# Side-chain changes in a nanobody against a BrnT family toxin

The target was a BrnT family toxin from Coriobacteriia.

Target sequence: MRFERDSAKSEGNMRKRKVSFEESIEIWDDPDLMVVHAKRKGEKRLMAIGRTYTMLLSVVHTEGGEETIRVISARRATERERKSHKRNAHR

Starting nanobody, numbered sequentially: EVQLVESGGGLVQPGGSLRLSCVGSGRDFSLLNVGWYRQAPGQEPEFLARINYFGITKYADSVKGRFTISRDLAKSTVYLQMDYLKPEDTAVYYCNAFNFLDNEEAWGQGTQVTVSS

Predicted complex (target, then binder):
């Protein structure tokens, strides 16, 4: 699986939300990762909810060809998302 | 609304193999976390294996190394390959799909696996 990310957008996300795109890709190693539709009109985007070493994140991304993931935004998970992720982990 | 249909169960001798199939219907089935559980009479369902949209898997220790979960997104199907079966694997096997953020959770009706001489 390959990840594409824009360094300038990653730095912007770090300033706004205190999360780099570089850390956000760690969630794809989380065996309890969940995926839902992001609520957007137009281009399809997905939201992945998973754990890094230090945080539980919600990562909006889109898919390119050949197993490529392009990170769009990353933020810390909400309490609802954290509870849902915890429930998934214990099922 | 997601609906699941299991198939592939049957009678097999100890040491044998079976492959179970779970065919999902409904929009967004591919995004759901799909798992396999089994239940023997009078017992709670036991988690066996789970696979997500990205193909990331998780296994119960009791079946790790013997069971393999996989999926074919184009066929909307999730498989459980069961190898080196033992009599204690005898149960009804259920497919489950869930994502609580989208309030989608479904169970199939189950398929019987019997491992006996």
């Amino acid at each position: 699986m390959r990840f594409e990310r824009d360094s300038a957008k990653s730095e912007g996300n770090m300033r706004k939300r205190k999360v780099s795109f570089e850390e956000s890709i760690e969630i794809w190693d989380d065996p309890d990762l969940m995926v839902v539709h992001a609520k957007r009109k137009g281009e399809k985007r997905l939201m992945a909810i998973g754990r890094t070493y230090t945080m539980l994140l919600s990562v909006v991304h889109t898919e390119g060809g050949e197993e490529t993931i392009r990170v769009i935004s990353a933020r810390r998970a909400t309490e609802r998302e954290r509870k849902s992720h915890k429930r998934n982990a214990h099922r | 609304e997601v609906q699941l249909v299991e198939s592939g169960g049957g009678l097999v001798q100890p040491g044998g193999s079976l492959r179970l199939s779970c065919v999902g219907s409904g929009r967004d089935f591919s995004l759901l976390n799909v798992g396999w559980y089994r239940q023997a009479p009078g017992q709670e369902p036991e988690f066996l294996a789970r696979i997500n949209y990205f193909g990331i898997t998780k296994y119960a220790d009791s079946v790790k190394g013997r069971f393999t979960i996989s999926r074919d997104l184009a066929k909307s199907t999730v498989y459980l390959q069961m190898d080196y079966l033992k009599p204690e694997d005898t149960a009804v096997y259920y497919c489950n799909a869930f994502n609580f953020l989208d309030n989608e959770e479904a169970w199939g009706q189950g398929t019987q696996v019997t491992v006996s001489s």

All structures and binding effects described here came from computation rather than experiment.

## 1. p.Asp102Tyr

Binder Asp102, in CDR3, had no steady contact with the target. Tyrosine was predicted to leave binding about the same and was not kept. It found no partner either, so its ring probably had nothing to contribute.

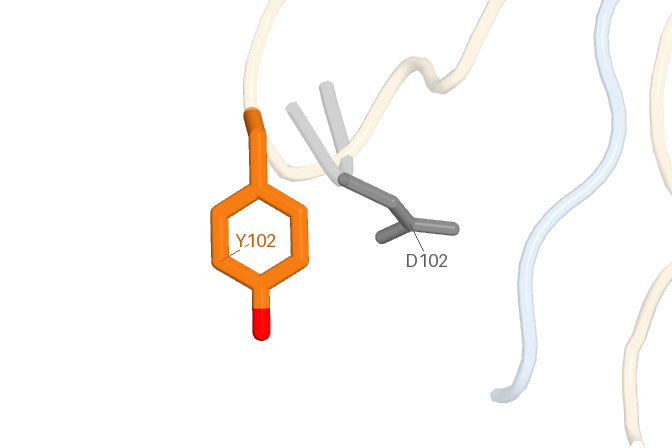
p.Asp102Tyr (old side chain gray, new orange), with the old binder overlaid on the new pose and no target residue (otherwise blue) close enough to draw. Here and below, any dashes link polar atoms that lie close in one sampled model; the discussion ignores those that don't recur across predictions.

## 2. p.Tyr53Arg

In CDR2, Tyr53 packed against target Val35, Leu46 and Glu63 and hydrogen-bonded to Glu63. The mutant was expected to be a stronger binder and became the baseline. Arginine kept the Val35 contact and formed a salt bridge with Glu63, a charge pairing that probably outweighed the lost Leu46 packing.

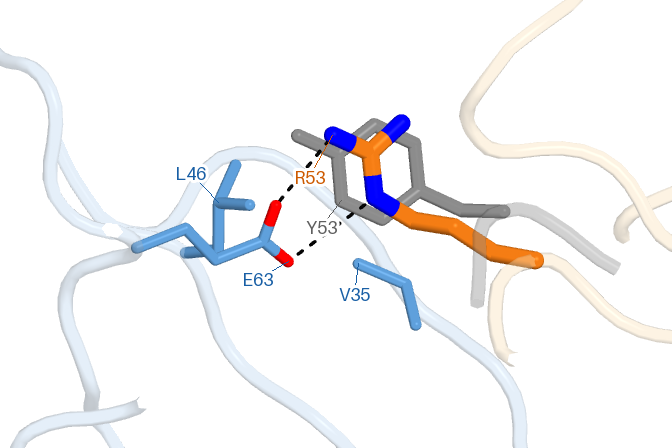
p.Tyr53Arg with target Val35, Leu46 and Glu63.

## 3. p.Asn96Gln

Asn96 of CDR3 hydrogen-bonded to target Arg91. Glutamine brought a predicted loss and was discarded. It only grazed Arg91, and the salt bridge from binder Arg50 to target Asp32 disappeared. The extra length may have disturbed neighbouring contacts.

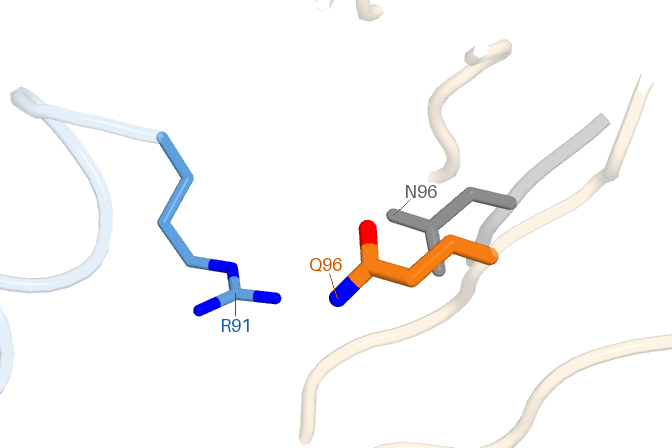
p.Asn96Gln with target Arg91.

## 4. p.Asn99Tyr/p.Leu101Glu

Within CDR3, Asn99 hydrogen-bonded to the backbone of target Val35. Leu101 lay against target Met34, Val36, Arg80, Glu81 and Ser84, and its backbone bonded to Arg80. Predicted binding hardly moved, and the baseline stood. Tyr99 had no steady partner and Glu101 kept only the backbone bond; the contacts did not explain why these losses were tolerated.

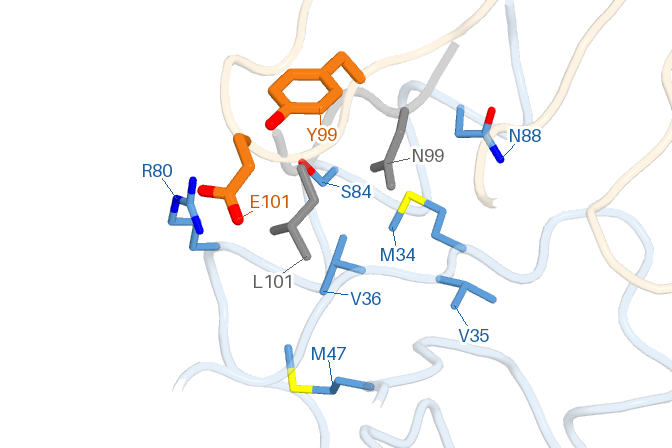
p.Asn99Tyr/p.Leu101Glu with target Met34, Val35, Val36, Met47, Arg80, Ser84 and Asn88.

## 5. p.Asn99Ser

Binder Asn99, bonded to the target's Val35 backbone, was changed alone. Serine was predicted to weaken binding greatly and was dropped. It made no steady contact, and binder Phe100 left target Arg87 and Arg91. The preceding mutant had lost these same contacts without a predicted penalty, so the cause remained unclear.

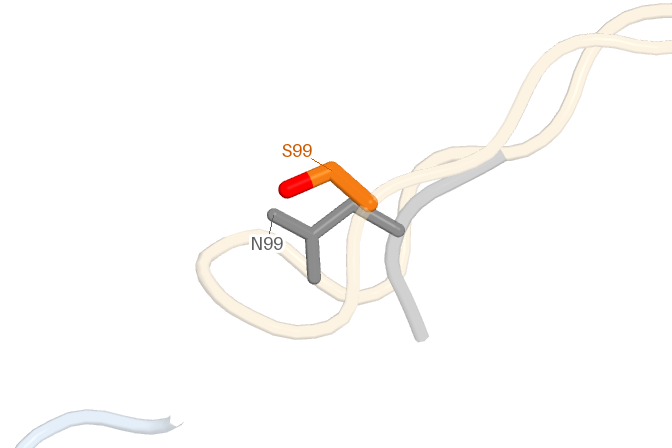
p.Asn99Ser, with the old binder overlaid on the new pose and no target residue close enough to draw.

## 6. p.Asn33Leu

Asn33, in CDR1, hydrogen-bonded to the backbone of target Leu33. A large predicted loss followed, leaving the baseline in place. The new leucine merely brushed target Asn88 and Arg91, while binder Tyr37 and Arg50 lost their bonds to the Arg91 backbone. A nonpolar side chain cannot replace an amide's hydrogen bond, which probably mattered here.

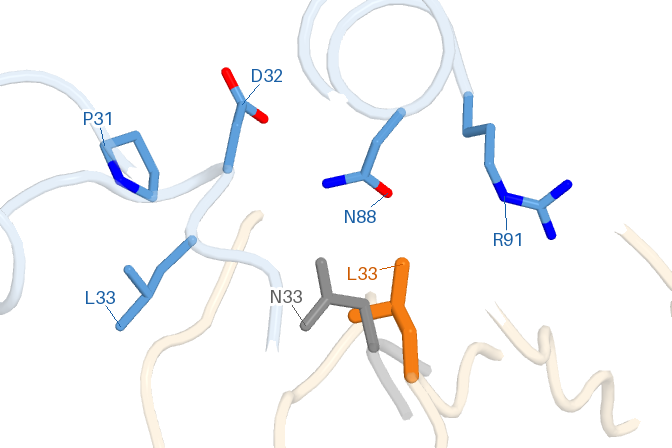
p.Asn33Leu with target Pro31, Asp32, Leu33, Asn88 and Arg91.

## 7. p.Asn33Tyr/p.Glu105Gln

Binder Asn33 bonded to the target's Leu33 backbone, and Glu105 of CDR3 formed a salt bridge with target Arg91. The mutant was expected to be a much weaker binder and was set aside. Its position on the target was too uncertain to assign contacts. Added bulk at 33, lost charge at 105, or both could have been responsible.

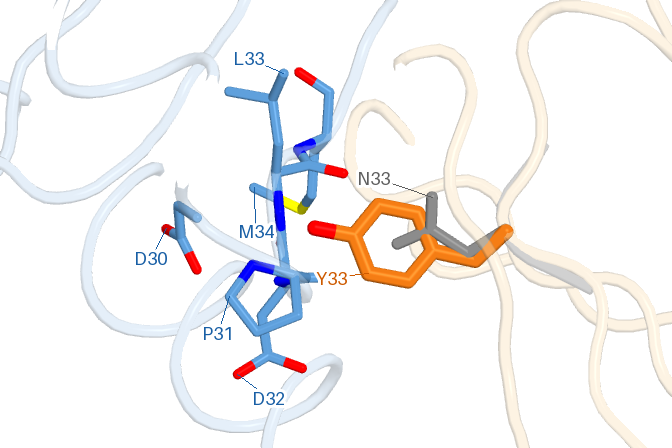
p.Asn33Tyr, overlaid on the earlier design's pose, with target Asp30, Pro31, Asp32, Leu33 and Met34.

## 8. p.Phe100Glu

Phe100 of CDR3 rested on target Arg87, Asn88 and Arg91. Glutamate was predicted to weaken binding and was not retained. It touched Ser84 and Arg87 but formed no salt bridge, suggesting that these arginines were better served by an aromatic face than by an opposite charge at this position.

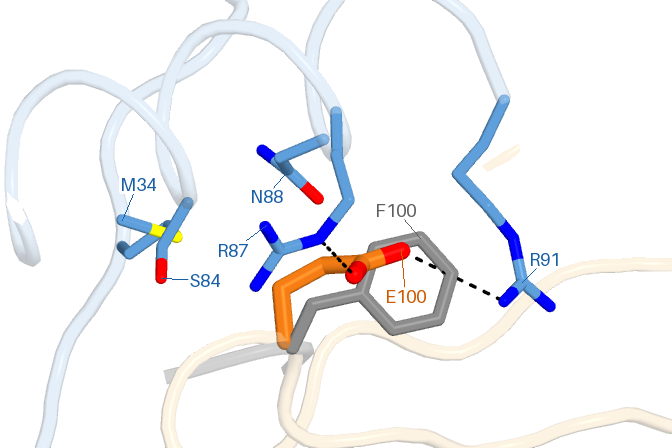
p.Phe100Glu with target Met34, Ser84, Arg87, Asn88 and Arg91.

## 9. p.Lys58His/p.Glu105Asp

Lys58 of CDR2 made a salt bridge with target Asp32 and a hydrogen bond to the Ala89 backbone; binder Glu105 paired with target Arg91. Together the changes gave a predicted loss, and neither was kept. Asp105 preserved its salt bridge, whereas the shorter, largely neutral His58 had no steady contact. Histidine was the likelier cause, although it was not tested alone.

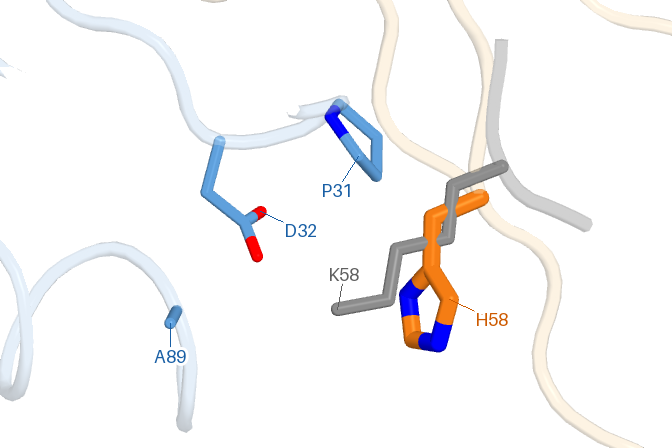
p.Lys58His with target Pro31, Asp32 and Ala89.

## 10. p.Phe54Leu

Phe54 of CDR2 sat among target Met1, Trp28, Leu33, Val35, Glu63 and Ile69. With leucine, the nanobody was expected to be a far weaker binder, so phenylalanine stayed. Leucine reached only Trp28 and Leu33, probably underfilling this mostly hydrophobic pocket.

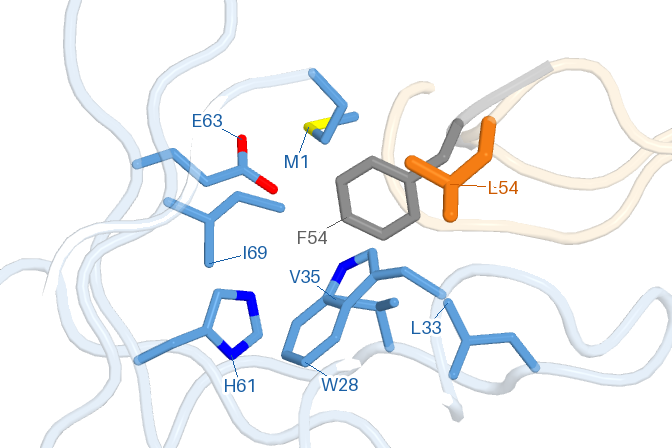
p.Phe54Leu with target Met1, Trp28, Leu33, Val35, His61, Glu63 and Ile69.

## 11. p.Lys58Arg/p.Phe98Asn

Binder Lys58 engaged target Asp32 and the Ala89 backbone, while Phe98 of CDR3 packed on target Asn88 and Arg91. No clear predicted gain or loss resulted, and the baseline remained. Arg58 kept both of lysine's interactions and also touched target Pro31; Asn98 traded packing for a hydrogen bond to Asn88. These exchanges may have roughly balanced.

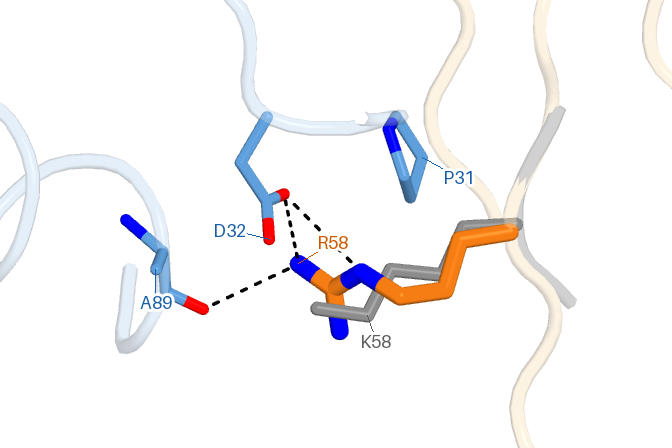
p.Lys58Arg with target Pro31, Asp32 and Ala89.

## 12. p.Phe54Tyr

Binder Phe54 occupied the pocket of target Met1, Trp28, Leu33, Val35, Glu63 and Ile69. Tyrosine was predicted to strengthen binding and joined Arg53 in the baseline. It preserved the packing and added hydrogen bonds to target His61 and Glu63. Its hydroxyl apparently satisfied the pocket's polar side without displacing the ring.

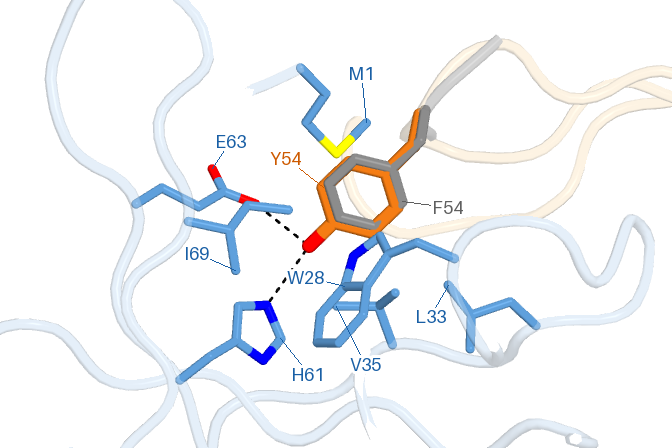
p.Phe54Tyr with target Met1, Trp28, Leu33, Val35, His61, Glu63 and Ile69.

## 13. p.Tyr54Trp

Binder Tyr54 packed in that pocket and bonded to target His61 and Glu63. Tryptophan produced a large predicted loss and was rejected. It retained most of the packing and the Glu63 bond but no longer hydrogen-bonded to His61, and binder Asn52 lost its bond to the target's Asp30 backbone. The larger ring may have strained the fit of CDR2.

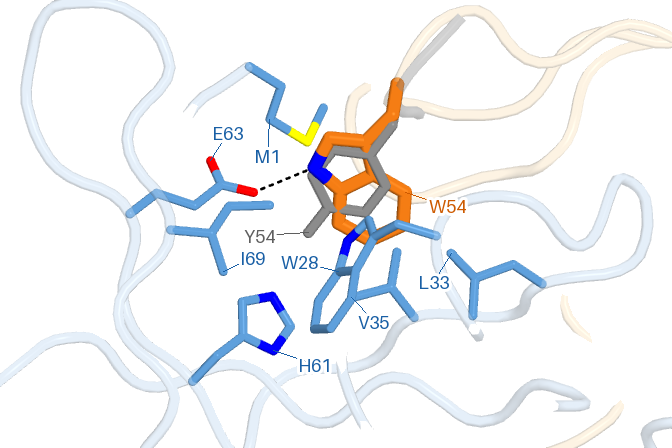
p.Tyr54Trp with target Met1, Trp28, Leu33, Val35, His61, Glu63 and Ile69.

## 14. p.Asn96Gly

In this baseline, binder Asn96 only grazed target Arg91. Glycine left predicted binding essentially unchanged and was not adopted. It had no steady contact, suggesting that the asparagine side chain contributed little.

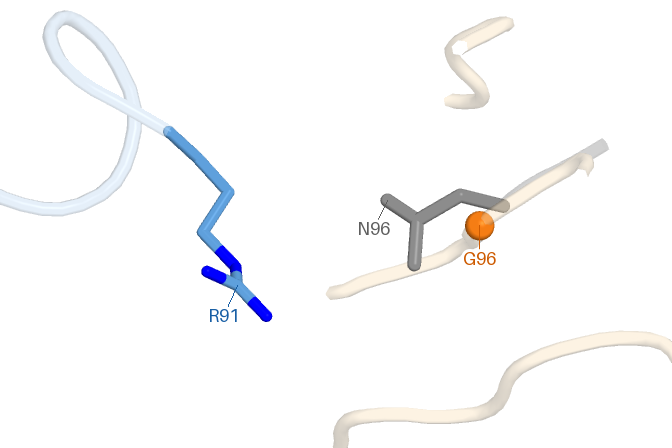
p.Asn96Gly with target Arg91.

## 15. p.Asn96Trp

The marginal contact between binder Asn96 and target Arg91 was changed again. This mutant was expected to be a weaker binder and was discarded. Tryptophan packed on Arg91, but binder Arg50 and Phe98 stopped doing so, and Asn99 lost its bond to the target's Val35 backbone. As with glutamine, added size seemed to unsettle the neighbours.

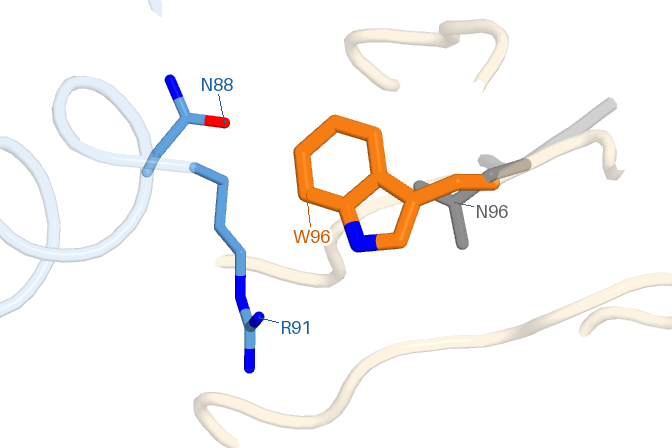
p.Asn96Trp with target Asn88 and Arg91.

## 16. p.Asp28Gly/p.Ile56Val

Asp28 of CDR1 hydrogen-bonded to target His37, and Ile56 of CDR2 packed on target Pro31. The pair yielded a predicted gain, and both changes entered the baseline. Gly28 had no steady contact, while Val56 still touched Pro31. The contacts did not account for the gain, and neither change could be credited alone.

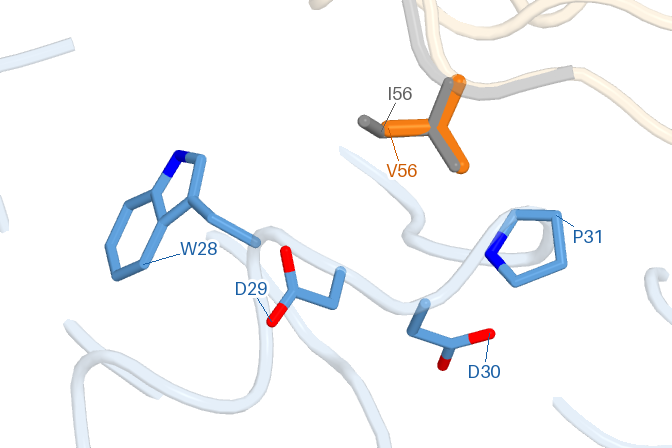
p.Ile56Val with target Trp28, Asp29, Asp30 and Pro31.

## 17. p.Asn96Ser

Binder Asn96 still made only glancing contact with target Arg91. Serine was predicted to make little difference, and asparagine was retained. Ser96 hydrogen-bonded to Arg91, while binder Asn33 lost a bond to target Asn88. Like glycine, it was probably small enough to be accommodated.

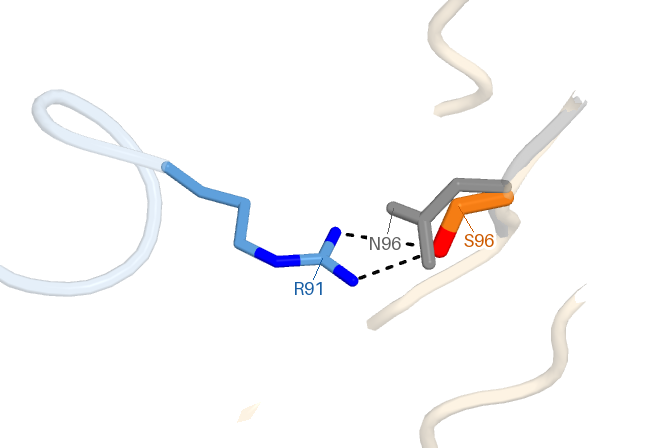
p.Asn96Ser with target Arg91.

## Final design and target preferences

The best design was mutant 16, carrying p.Asp28Gly/p.Tyr53Arg/p.Phe54Tyr/p.Ile56Val. It had a confidently modelled interface and was expected to be a much stronger binder than the starting nanobody.

Final sequence: EVQLVESGGGLVQPGGSLRLSCVGSGRGFSLLNVGWYRQAPGQEPEFLARINRYGVTKYADSVKGRFTISRDLAKSTVYLQMDYLKPEDTAVYYCNAFNFLDNEEAWGQGTQVTVSS

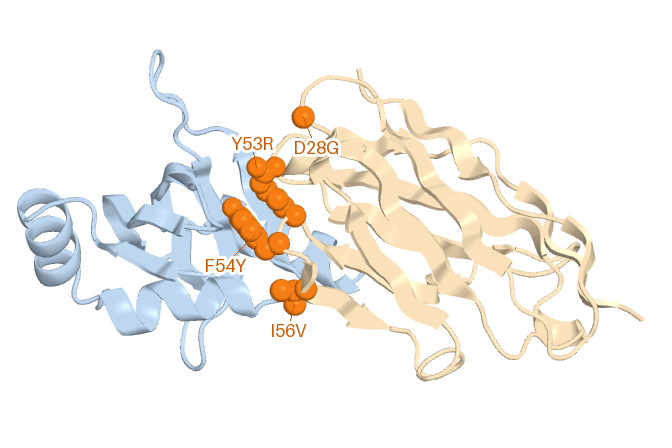
The final complex, with the target pale blue, the binder pale orange and side chains differing from the start as orange spheres.

The predictions favored a CDR2 anchored by Tyr54, with its ring in the target's hydrophobic pocket around Trp28, Leu33, Val35 and Ile69 and its hydroxyl reaching His61 and Glu63. Beside it, they favored Arg53 opposite target Glu63. A long, positive side chain at binder position 58 appeared to suit target Asp32, which also paired with binder Arg50.

Elsewhere, the models favored Asn33 for hydrogen bonding to the target backbone, an aromatic Phe100 against target Arg87, Asn88 and Arg91, and nothing larger than asparagine at 96. An acidic residue at 105 maintained the salt bridge to Arg91, although its value was never isolated. Gly28 and Val56 were supported only as a pair. The changes most clearly to avoid, according to the predictions, were leucine or tryptophan at binder position 54, leucine at 33 and serine at 99.